Substitutions in an antibody Fv modelled against a heavy-metal-associated domain

The target is a heavy-metal-associated domain-containing protein from Eubacteriales.

Target sequence: MQKKFKIEVDCANCAAKIETAIKALPGVKNASVSFMAQKLLLEADDDKFDAVLKDAVKTAKKVEPDFEIEL

Starting Fv, numbered sequentially along each chain: VH: QVQLVQSGGGLVQPGGSLRVSCAASGFTLSDYTMDWVRQAPGKGFEWVGRSRRERSNFTTEYAASVRGRFTISRHTSEDLLYLELNTVKTEDTAVYFCARLTMMKSPSGNVSFALDIWGQGTMVTVSS VL: DIQMTQSPSSVSASVGDRVIITCRASQGILSLLAWYQQKPGRAPRLLIYDASNLQSGVPSRFSGRGSGTEFTLTINSLQPEDFATYYCQQGYDRPPTFGGGTKVEIK

Predicted complex (target, then binder):
């Protein structure tokens, strides 16, 4: 399963750090955090997607406390 | 007619404290991330700090040069932004600007952020 | 921190001249550069965002280009009201940082 989410980050290097951190999580098949598009793309197995998404959001907020996402 | 009107400032002794105020009109301040930027006499600009919009829980961030000495706060119902300068040093002498950080979208759809509205500036002089 | 270097530090030009101002970043910043105009005793005014896009109300004689580490602001046909200092600012990483400014003086 692959989904895109609207996000807000106010620095491009911050988006790059978040992407790197999300890609390192267990269960993530693919991830991208685009500053220019203000979007998160996440791919994980269908049966694990919701759990992986929760971990990704938690990780993003630890890296950048001002990270915002529309779920 | 969107604007930022500043007040406060003036002369303060080293080690003293001072508050600068910034009032928004024509827009809702809590919807926007706001920056403080300073300009020493005859010099360029130095970013001082940021108060993020309400959706980001008004989180703040400070330049290393002022962290622990300056505080950014808001009065949300009054559309007011504050910069409190504590334990001031002579190198804090500058004109202090509040500025609105706005998400800009290019014709190609690319997003960037820029300071699109600035207050008129408030002079802070730190002198014995 | 990303260092922003402007050149020249000042330029004297006549009305009608073409003026080019350069801004260099100490590392790649994509296109995430803004240009501001400041007249003496006044607040800065946003001219250009994302390297090349004119802010609303800015005359078309202003243009910007560049990406990566090198950027230019061009004033075609300099006017008397363009006497000011111009600053670039990167929005790629925190803290946001500004160039040292370029003072444009009318001969």
């Amino acid at each position: 399963m692959q989904k895109k989410f609207k996000i807000e980050v106010d620095c491009a290097n911050c988006a790059a750090k978040i992407e790197t951190a999300i890609k390192a999580l267990p269960g993530v098949k693919n991830a991208s955090v685009s500053f220019m598009a203000q979007k998160l793309l996440l791919e994980a197995d269908d049966d694990k997607f919701d759990a992986v998404l929760k971990d990704a959001v938690k990780t993003a907020k630890k890296v950048e406390p001002d990270f915002e996402i529309e779920l | 007619q969107v604007q930022l009107v500043q007040s406060g400032g003036g002369l303060v002794q080293p080690g003293g404290s001072l508050r600068v105020s910034c009032a928004a009109s024509g827009f809702t301040l809590s919807d926007y991330t706001m920056d403080w930027v300073r300009q020493a006499p005859g010099k360029g600009f130095e970013w001082v700090g940021r108060s993020r919009r309400e959706r980001s829980n008004f989180t703040t961030e400070y330049a290393a040069s002022v962290r622990g000495r300056f505080t950014i706060s808001r009065h949300t119902s009054e559309d007011l932004l504050y910069l409190e300068l504590n334990t001031v040093k002579t190198e804090d002498t500058a004109v202090y600007f509040c500025a609105r950080l706005t998400m800009m979208k290019s014709p190609s759809g690319n997003v960037s952020f820029a300071l699109d509205i600035w207050g008129q500036g408030t002079m802070v002089t730190v002198s014995s | 921190d990303i260092q922003m270097t402007q050149s020249p530090s000042s330029v004297s030009a006549s009305v009608g001249d073409r003026v080019i101002i350069t801004c260099r970043a100490s590392q790649g910043i994509l296109s995430l550069l803004a240009w501001y105009q400041q007249k003496p005793g006044r607040a800065p005014r946003l001219l250009i965002y994302d390297a090349s896009n004119l802010q609303s109300g800015v005359p078309s004689r202003f243009s910007g280009r560049g990406s990566g580490t090198e950027f230019t602001l061009t004033i075609n046909s300099l006017q008397p009201e363009d006497f000011a200092t111009y600053y670039c600012q990167q929005g790629y990483d925190r803290p946001p940082t500004f160039g040292g400014g370029t003072k444009v003086e009318i001969k």

All structures and outcomes here are computed rather than measured, with each substitution's effect inferred from a predicted interface.

With heavy-chain R50I+S56E, computed binding goes down. In CDR-H2, R50 forms a salt bridge with target D10, which isoleucine cannot replace. S56 hydrogen-bonds to target E68, whereas glutamate lies against target D66 and E68 and puts negative charge near E8 and E68. Heavy-chain R55 picks up a bridge to E8, but lost attraction and added repulsion could each explain the drop. The starting design remains the current lead.

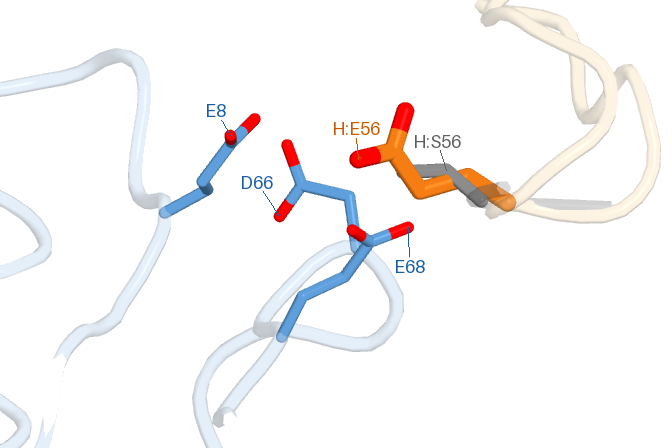
Heavy-chain S56E beside target E8, D66 and E68, with the old side chain gray, the new one orange and target residues blue. Here and below, any dashes link polar atoms that lie close in one sampled model; a bond that most other predictions lack is treated as absent in the text.

Heavy-chain T102S leaves computed binding essentially unchanged. Neither threonine nor serine makes steady contact with the target from this CDR-H3 position, so removing a methyl group has little to disturb. It is not kept.

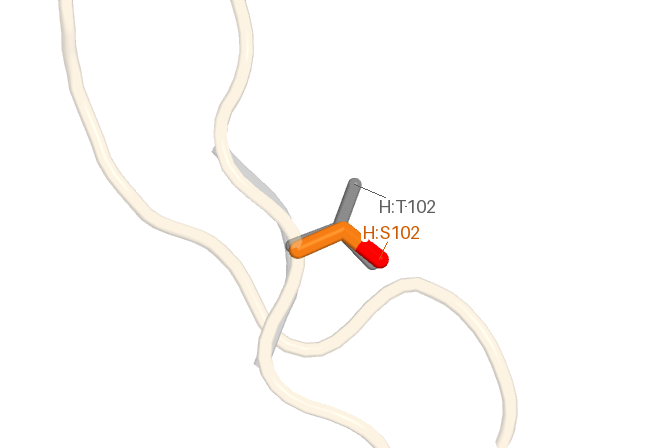
Heavy-chain T102S, with no target residue close enough to draw.

The heavy-chain R52I+L101P variant is a poorer predicted binder. R52, in CDR-H2, pairs with the carboxylates of target D10 and D66, while isoleucine only rests against D66. L101 in CDR-H3 just grazes D10, and proline loses even that. Light-chain R94 also slips off target C11. The missing charge is a plausible cause, though proline could also be straining the loop.

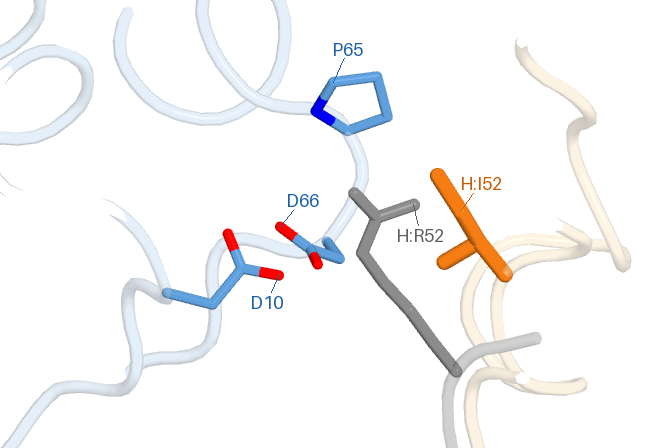
Heavy-chain R52I with target D10, P65 and D66.

Computed binding goes up with heavy-chain T59R+M103K, which becomes the current lead. T59 in CDR-H2 hardly reaches target D66, but the longer arginine lies along P65 and D66 and forms a salt bridge with D66. In CDR-H3, lysine turns M103's packing against target E8 into a salt bridge. Both substitutions bring positive charge to an acidic surface, so either or both could be responsible.

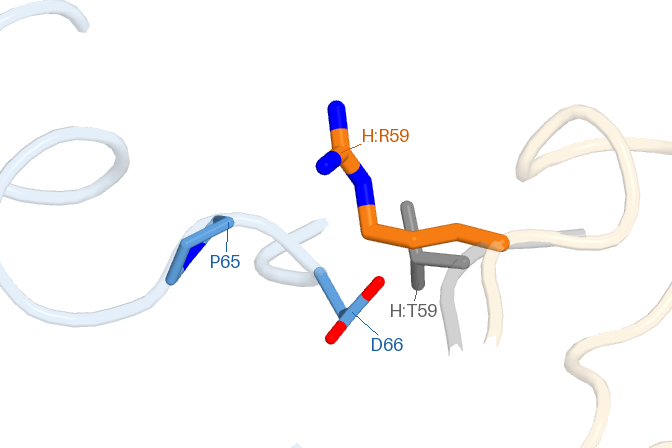
Heavy-chain T59R with target P65 and D66.

Light-chain G91F+Y92I, in CDR-L3, makes a much poorer predicted binder. Isoleucine keeps Y92's backbone hydrogen bonds to target A12 and N13, but its side chain contacts only A12, where tyrosine also covers N13. Phenylalanine at 91 only brushes target D10, as glycine does. These small contact changes hardly explain so large a fall, and the loop may simply accommodate the new shapes badly.

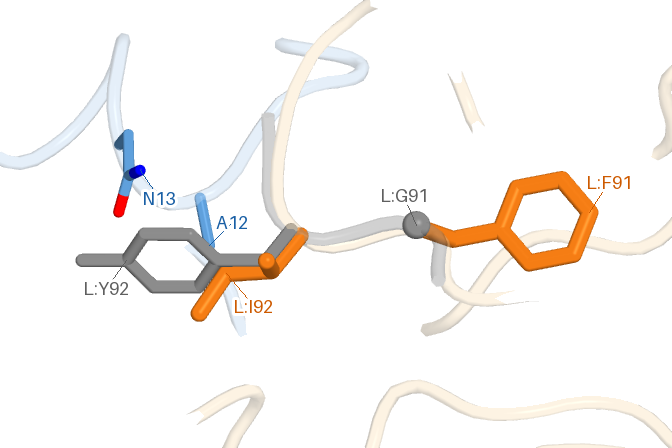
Light-chain Y92I and G91F with target A12 and N13.

For heavy-chain R52L+V111P, computed binding goes down sharply, and the model cannot place the antibody reliably, so there are no new contacts to interpret. In the current lead, R52 bridges to target D10 and D66, while V111 in CDR-H3 sits against target Q38 and makes a backbone hydrogen bond with M36. Leucine has no charge, and proline restricts the backbone and lacks an amide hydrogen, so both sites may suffer.

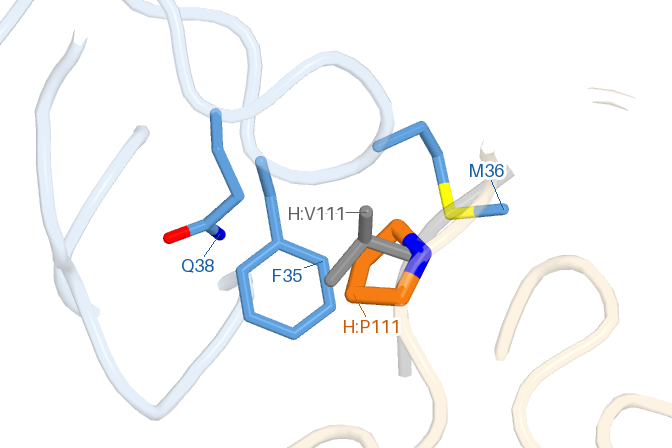
Heavy-chain V111P with target F35, M36 and Q38.

Light-chain L32W+D93K also sends computed binding far down. Tryptophan in CDR-L1 keeps L32's contacts with target F35 and M36 and adds A12, but lysine in CDR-L3 gives up D93's hydrogen bond to target N13. Elsewhere, light-chain L30 leaves M36, heavy-chain F113 leaves target V9, and heavy-chain K103 loses its bridge to E8. That spread suggests a shifted fit, perhaps from the bulky ring, the charge reversal or both.

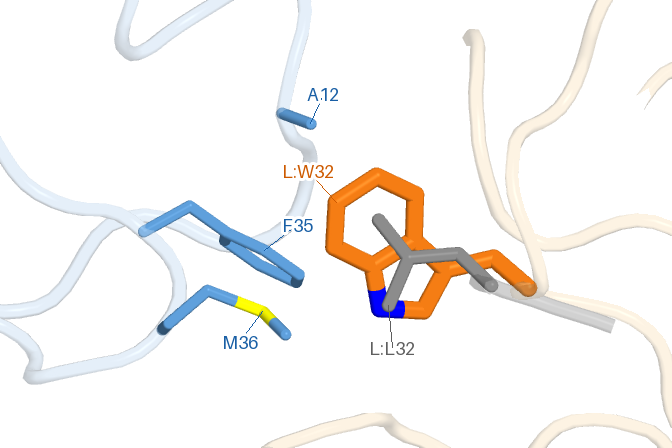
Light-chain L32W with target A12, F35 and M36.

Heavy-chain R50Q+R55W gives a poorer predicted binder. Glutamine reduces R50's salt bridge with target D10 to a glancing contact. Tryptophan still lies against target E68 but cannot pair with its charge as R55 does. Stripping positive charge from CDR-H2 probably hurts, though the shares of the two positions are unknown.

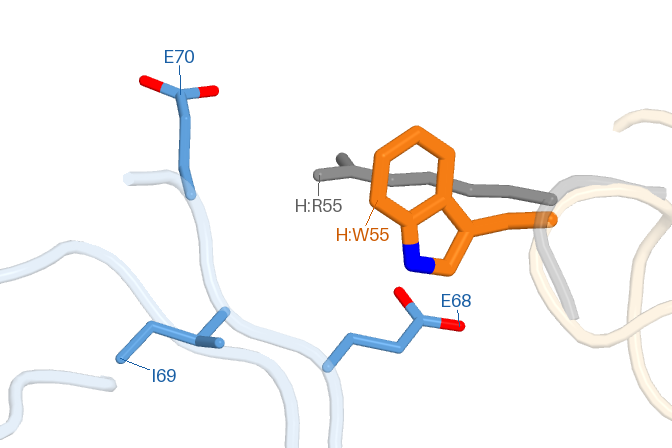
Heavy-chain R55W with target E68, I69 and E70.

With heavy-chain R53L alone, computed binding holds about level. This is despite the loss of R53's salt bridges to target E8 and E68, with leucine making no lasting contact and neighbouring R55 losing its own bridge to E68. These pairings appear dispensable here, perhaps because exposed charges are nearly as well satisfied by water. The current lead keeps R53.

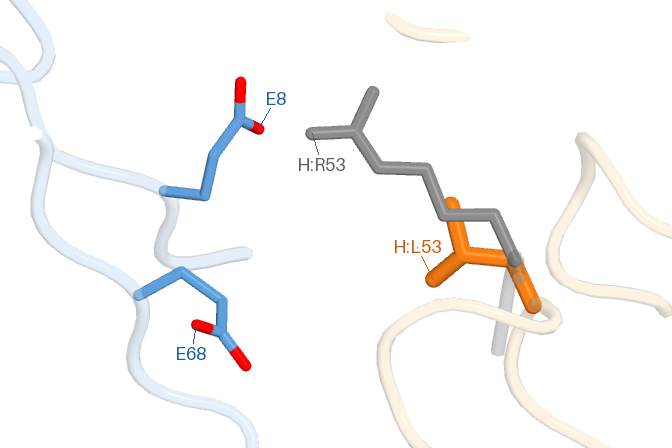
Heavy-chain R53L with target E8 and E68.

The heavy-chain R50K+R53K variant is neither a better nor a poorer predicted binder, and is not kept. K53 bridges to target E8 but no longer E68, and K50 only skims D10. So R50's salt bridge is not essential either. Retaining positive charge nearby may be enough, or the earlier drops involving R50 may owe more to the accompanying substitutions.

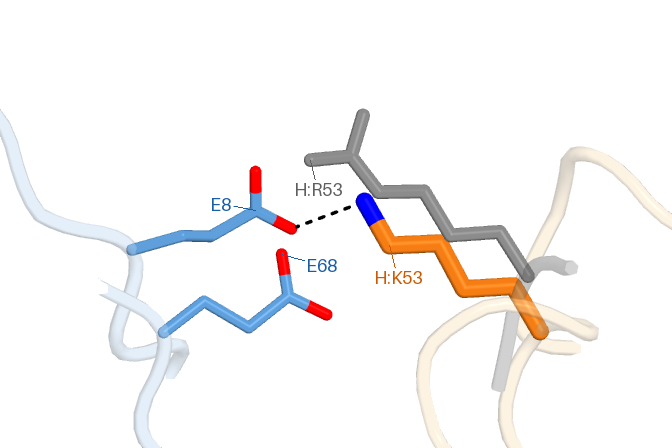
Heavy-chain R53K with target E8 and E68.

Light-chain R94Y takes computed binding down. From CDR-L3, R94 forms salt bridges with target D10 and E64. Tyrosine hydrogen-bonds to D10 and settles against target C11 and C14, but these neutral contacts apparently do not make up for a positive charge between acidic side chains.

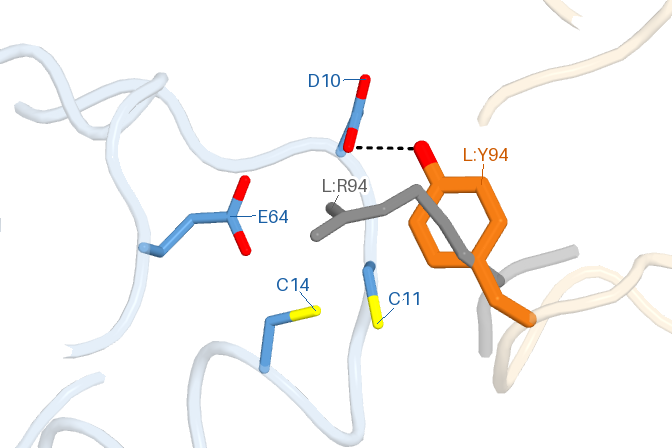
Light-chain R94Y with target D10, C11, C14 and E64.

Heavy-chain R52K+S56H is a better predicted binder and takes over as the current lead. Lysine preserves the bridges to target D10 and D66 that hydrophobic residues at 52 cannot make. Histidine trades serine's hydrogen bond to target E68 for packing against D66 and E68, without glutamate's negative charge. Meanwhile, heavy-chain R55 switches its bridge from E68 to E8, K103 loses E8, and F113 loses target V9. The histidine's packing may help, but the gain belongs to the pair.

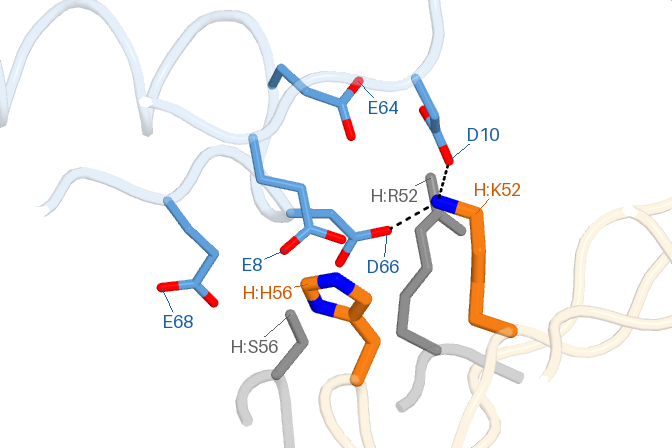
Heavy-chain R52K and S56H with target E8, D10, E64, D66 and E68.

Under light-chain D93R+R94F, computed binding goes down steeply. Phenylalanine at 94 has no stable contact, so R94's bridges to target D10 and E64 disappear, although heavy-chain K52 now reaches E64. Arginine at 93 still hydrogen-bonds to target N13 and lies against it, but neighbouring light-chain Y92 loses its packing on N13.

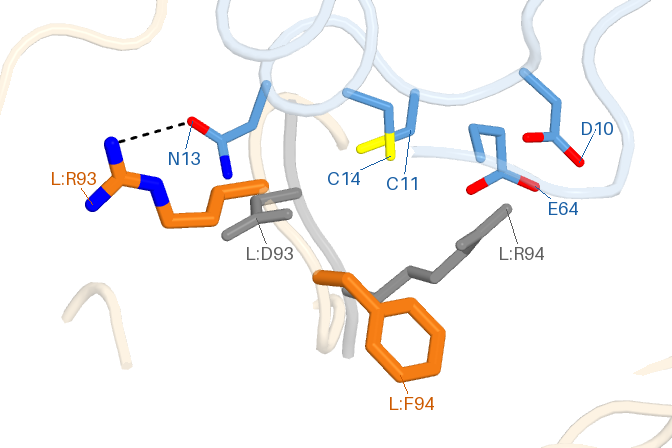
Light-chain D93R and R94F with target D10, C11, N13, C14 and E64.

Light-chain R94F by itself is a poorer predicted binder too, though less severely so. The bridges to target D10 and E64 are again gone, and heavy-chain H56 comes off E68. Together with R94Y, this points to a need for positive charge at 94. It also suggests that D93R adds harm in the paired variant, despite keeping its hydrogen bond.

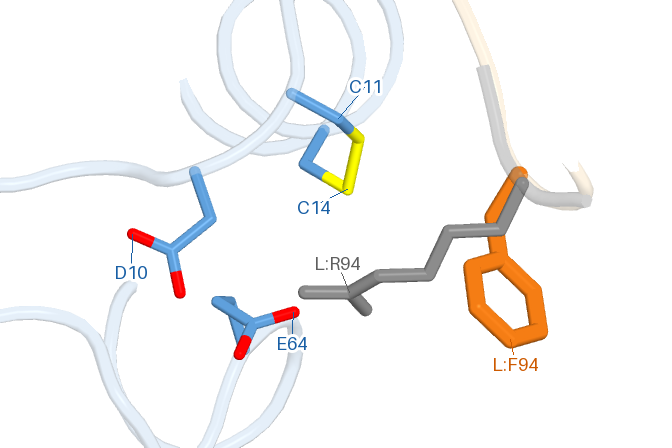
Light-chain R94F with target D10, C11, C14 and E64.

On introducing heavy-chain F113K, computed binding goes up, making this the current lead. In CDR-H3, F113 sits against target D10 and F35. Lysine keeps the F35 contact and hydrogen-bonds to the backbone of D10, while heavy-chain R55 regains its bridge to E68. Lysine probably suits this mixed surface because it has a hydrocarbon stem and a polar, positive tip. The gain comes despite like charges drawing close: heavy-chain E61 to D10, and light-chain R94 to target K17.

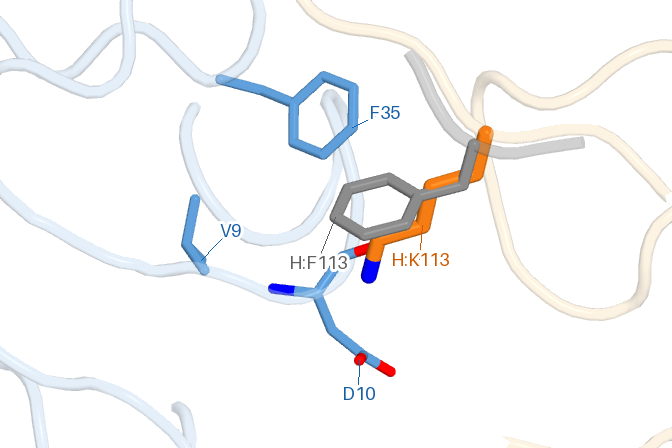
Heavy-chain F113K with target V9, D10 and F35.

Heavy-chain N110A+V111N is a far poorer predicted binder. V111 has a backbone hydrogen bond with target M36 and nestles against M36 and Q38, whereas asparagine only grazes F35. Alanine at 110 keeps N110's contact with M36 and takes over the backbone bond, which suggests CDR-H3 has shifted. Heavy-chain R55 also loses its bridge to E68, and light-chain Y92 its backbone bond to N13. Valine may help hold the loop in place, though it is never replaced alone.

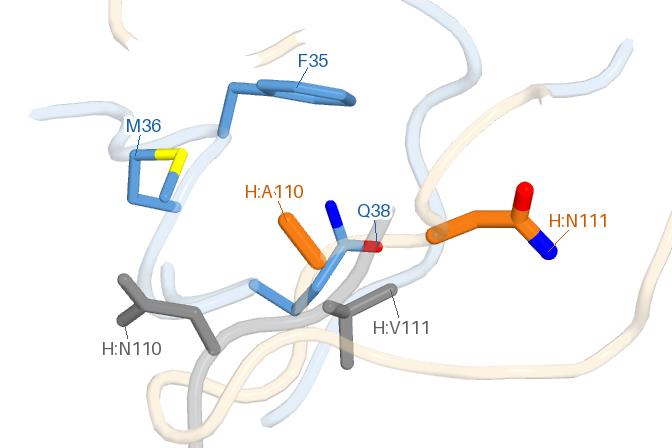
Heavy-chain V111N and N110A with target F35, M36 and Q38, with the old binder laid onto the new pose.

The best design overall carries heavy-chain R52K+S56H+T59R+M103K+F113K and the original light chain. It is a far better predicted binder than the start, with a confidently modelled interface.

Final sequence: VH: QVQLVQSGGGLVQPGGSLRVSCAASGFTLSDYTMDWVRQAPGKGFEWVGRSKRERHNFRTEYAASVRGRFTISRHTSEDLLYLELNTVKTEDTAVYFCARLTKMKSPSGNVSKALDIWGQGTMVTVSS VL: DIQMTQSPSSVSASVGDRVIITCRASQGILSLLAWYQQKPGRAPRLLIYDASNLQSGVPSRFSGRGSGTEFTLTINSLQPEDFATYYCQQGYDRPPTFGGGTKVEIK

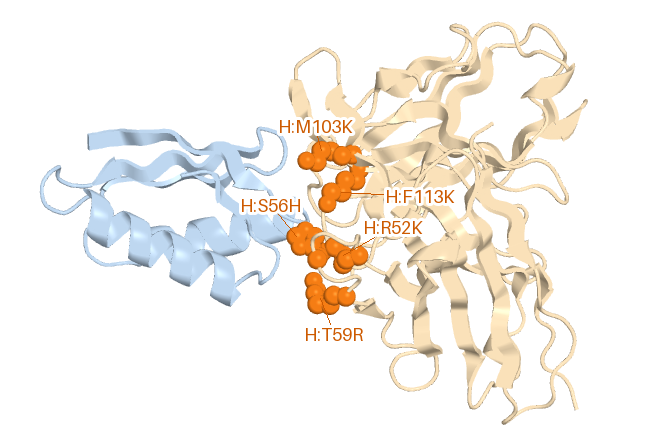
The whole final complex, with the target pale blue, the binder pale orange and side chains that differ from the start as orange spheres.

For this target, the predictions favor positive side chains facing D10, E64 and D66, supplied by heavy-chain K52 and R59 and light-chain R94. Heavy-chain K113 suits the spot between the D10 backbone and F35, and H56 packs against D66. Charge pairing toward target E8 and E68 looks less critical, since heavy-chain R53 can be replaced and K103 ends without a steady bridge.

Around target F35 and M36, the predictions favor retaining the aliphatic side chains of light-chain L30 and L32 and heavy-chain V111, along with V111's backbone hydrogen bond. At target A12 and N13, they favor aromatic light-chain Y92 and acidic D93. They argue against aromatics at light-chain 94 and, on evidence from paired substitutions, against hydrophobic residues at heavy-chain 52, negative charge at heavy-chain 56, proline or asparagine at heavy-chain 111, extra bulk at light-chain 32 or 91, and positive charge at light-chain 93.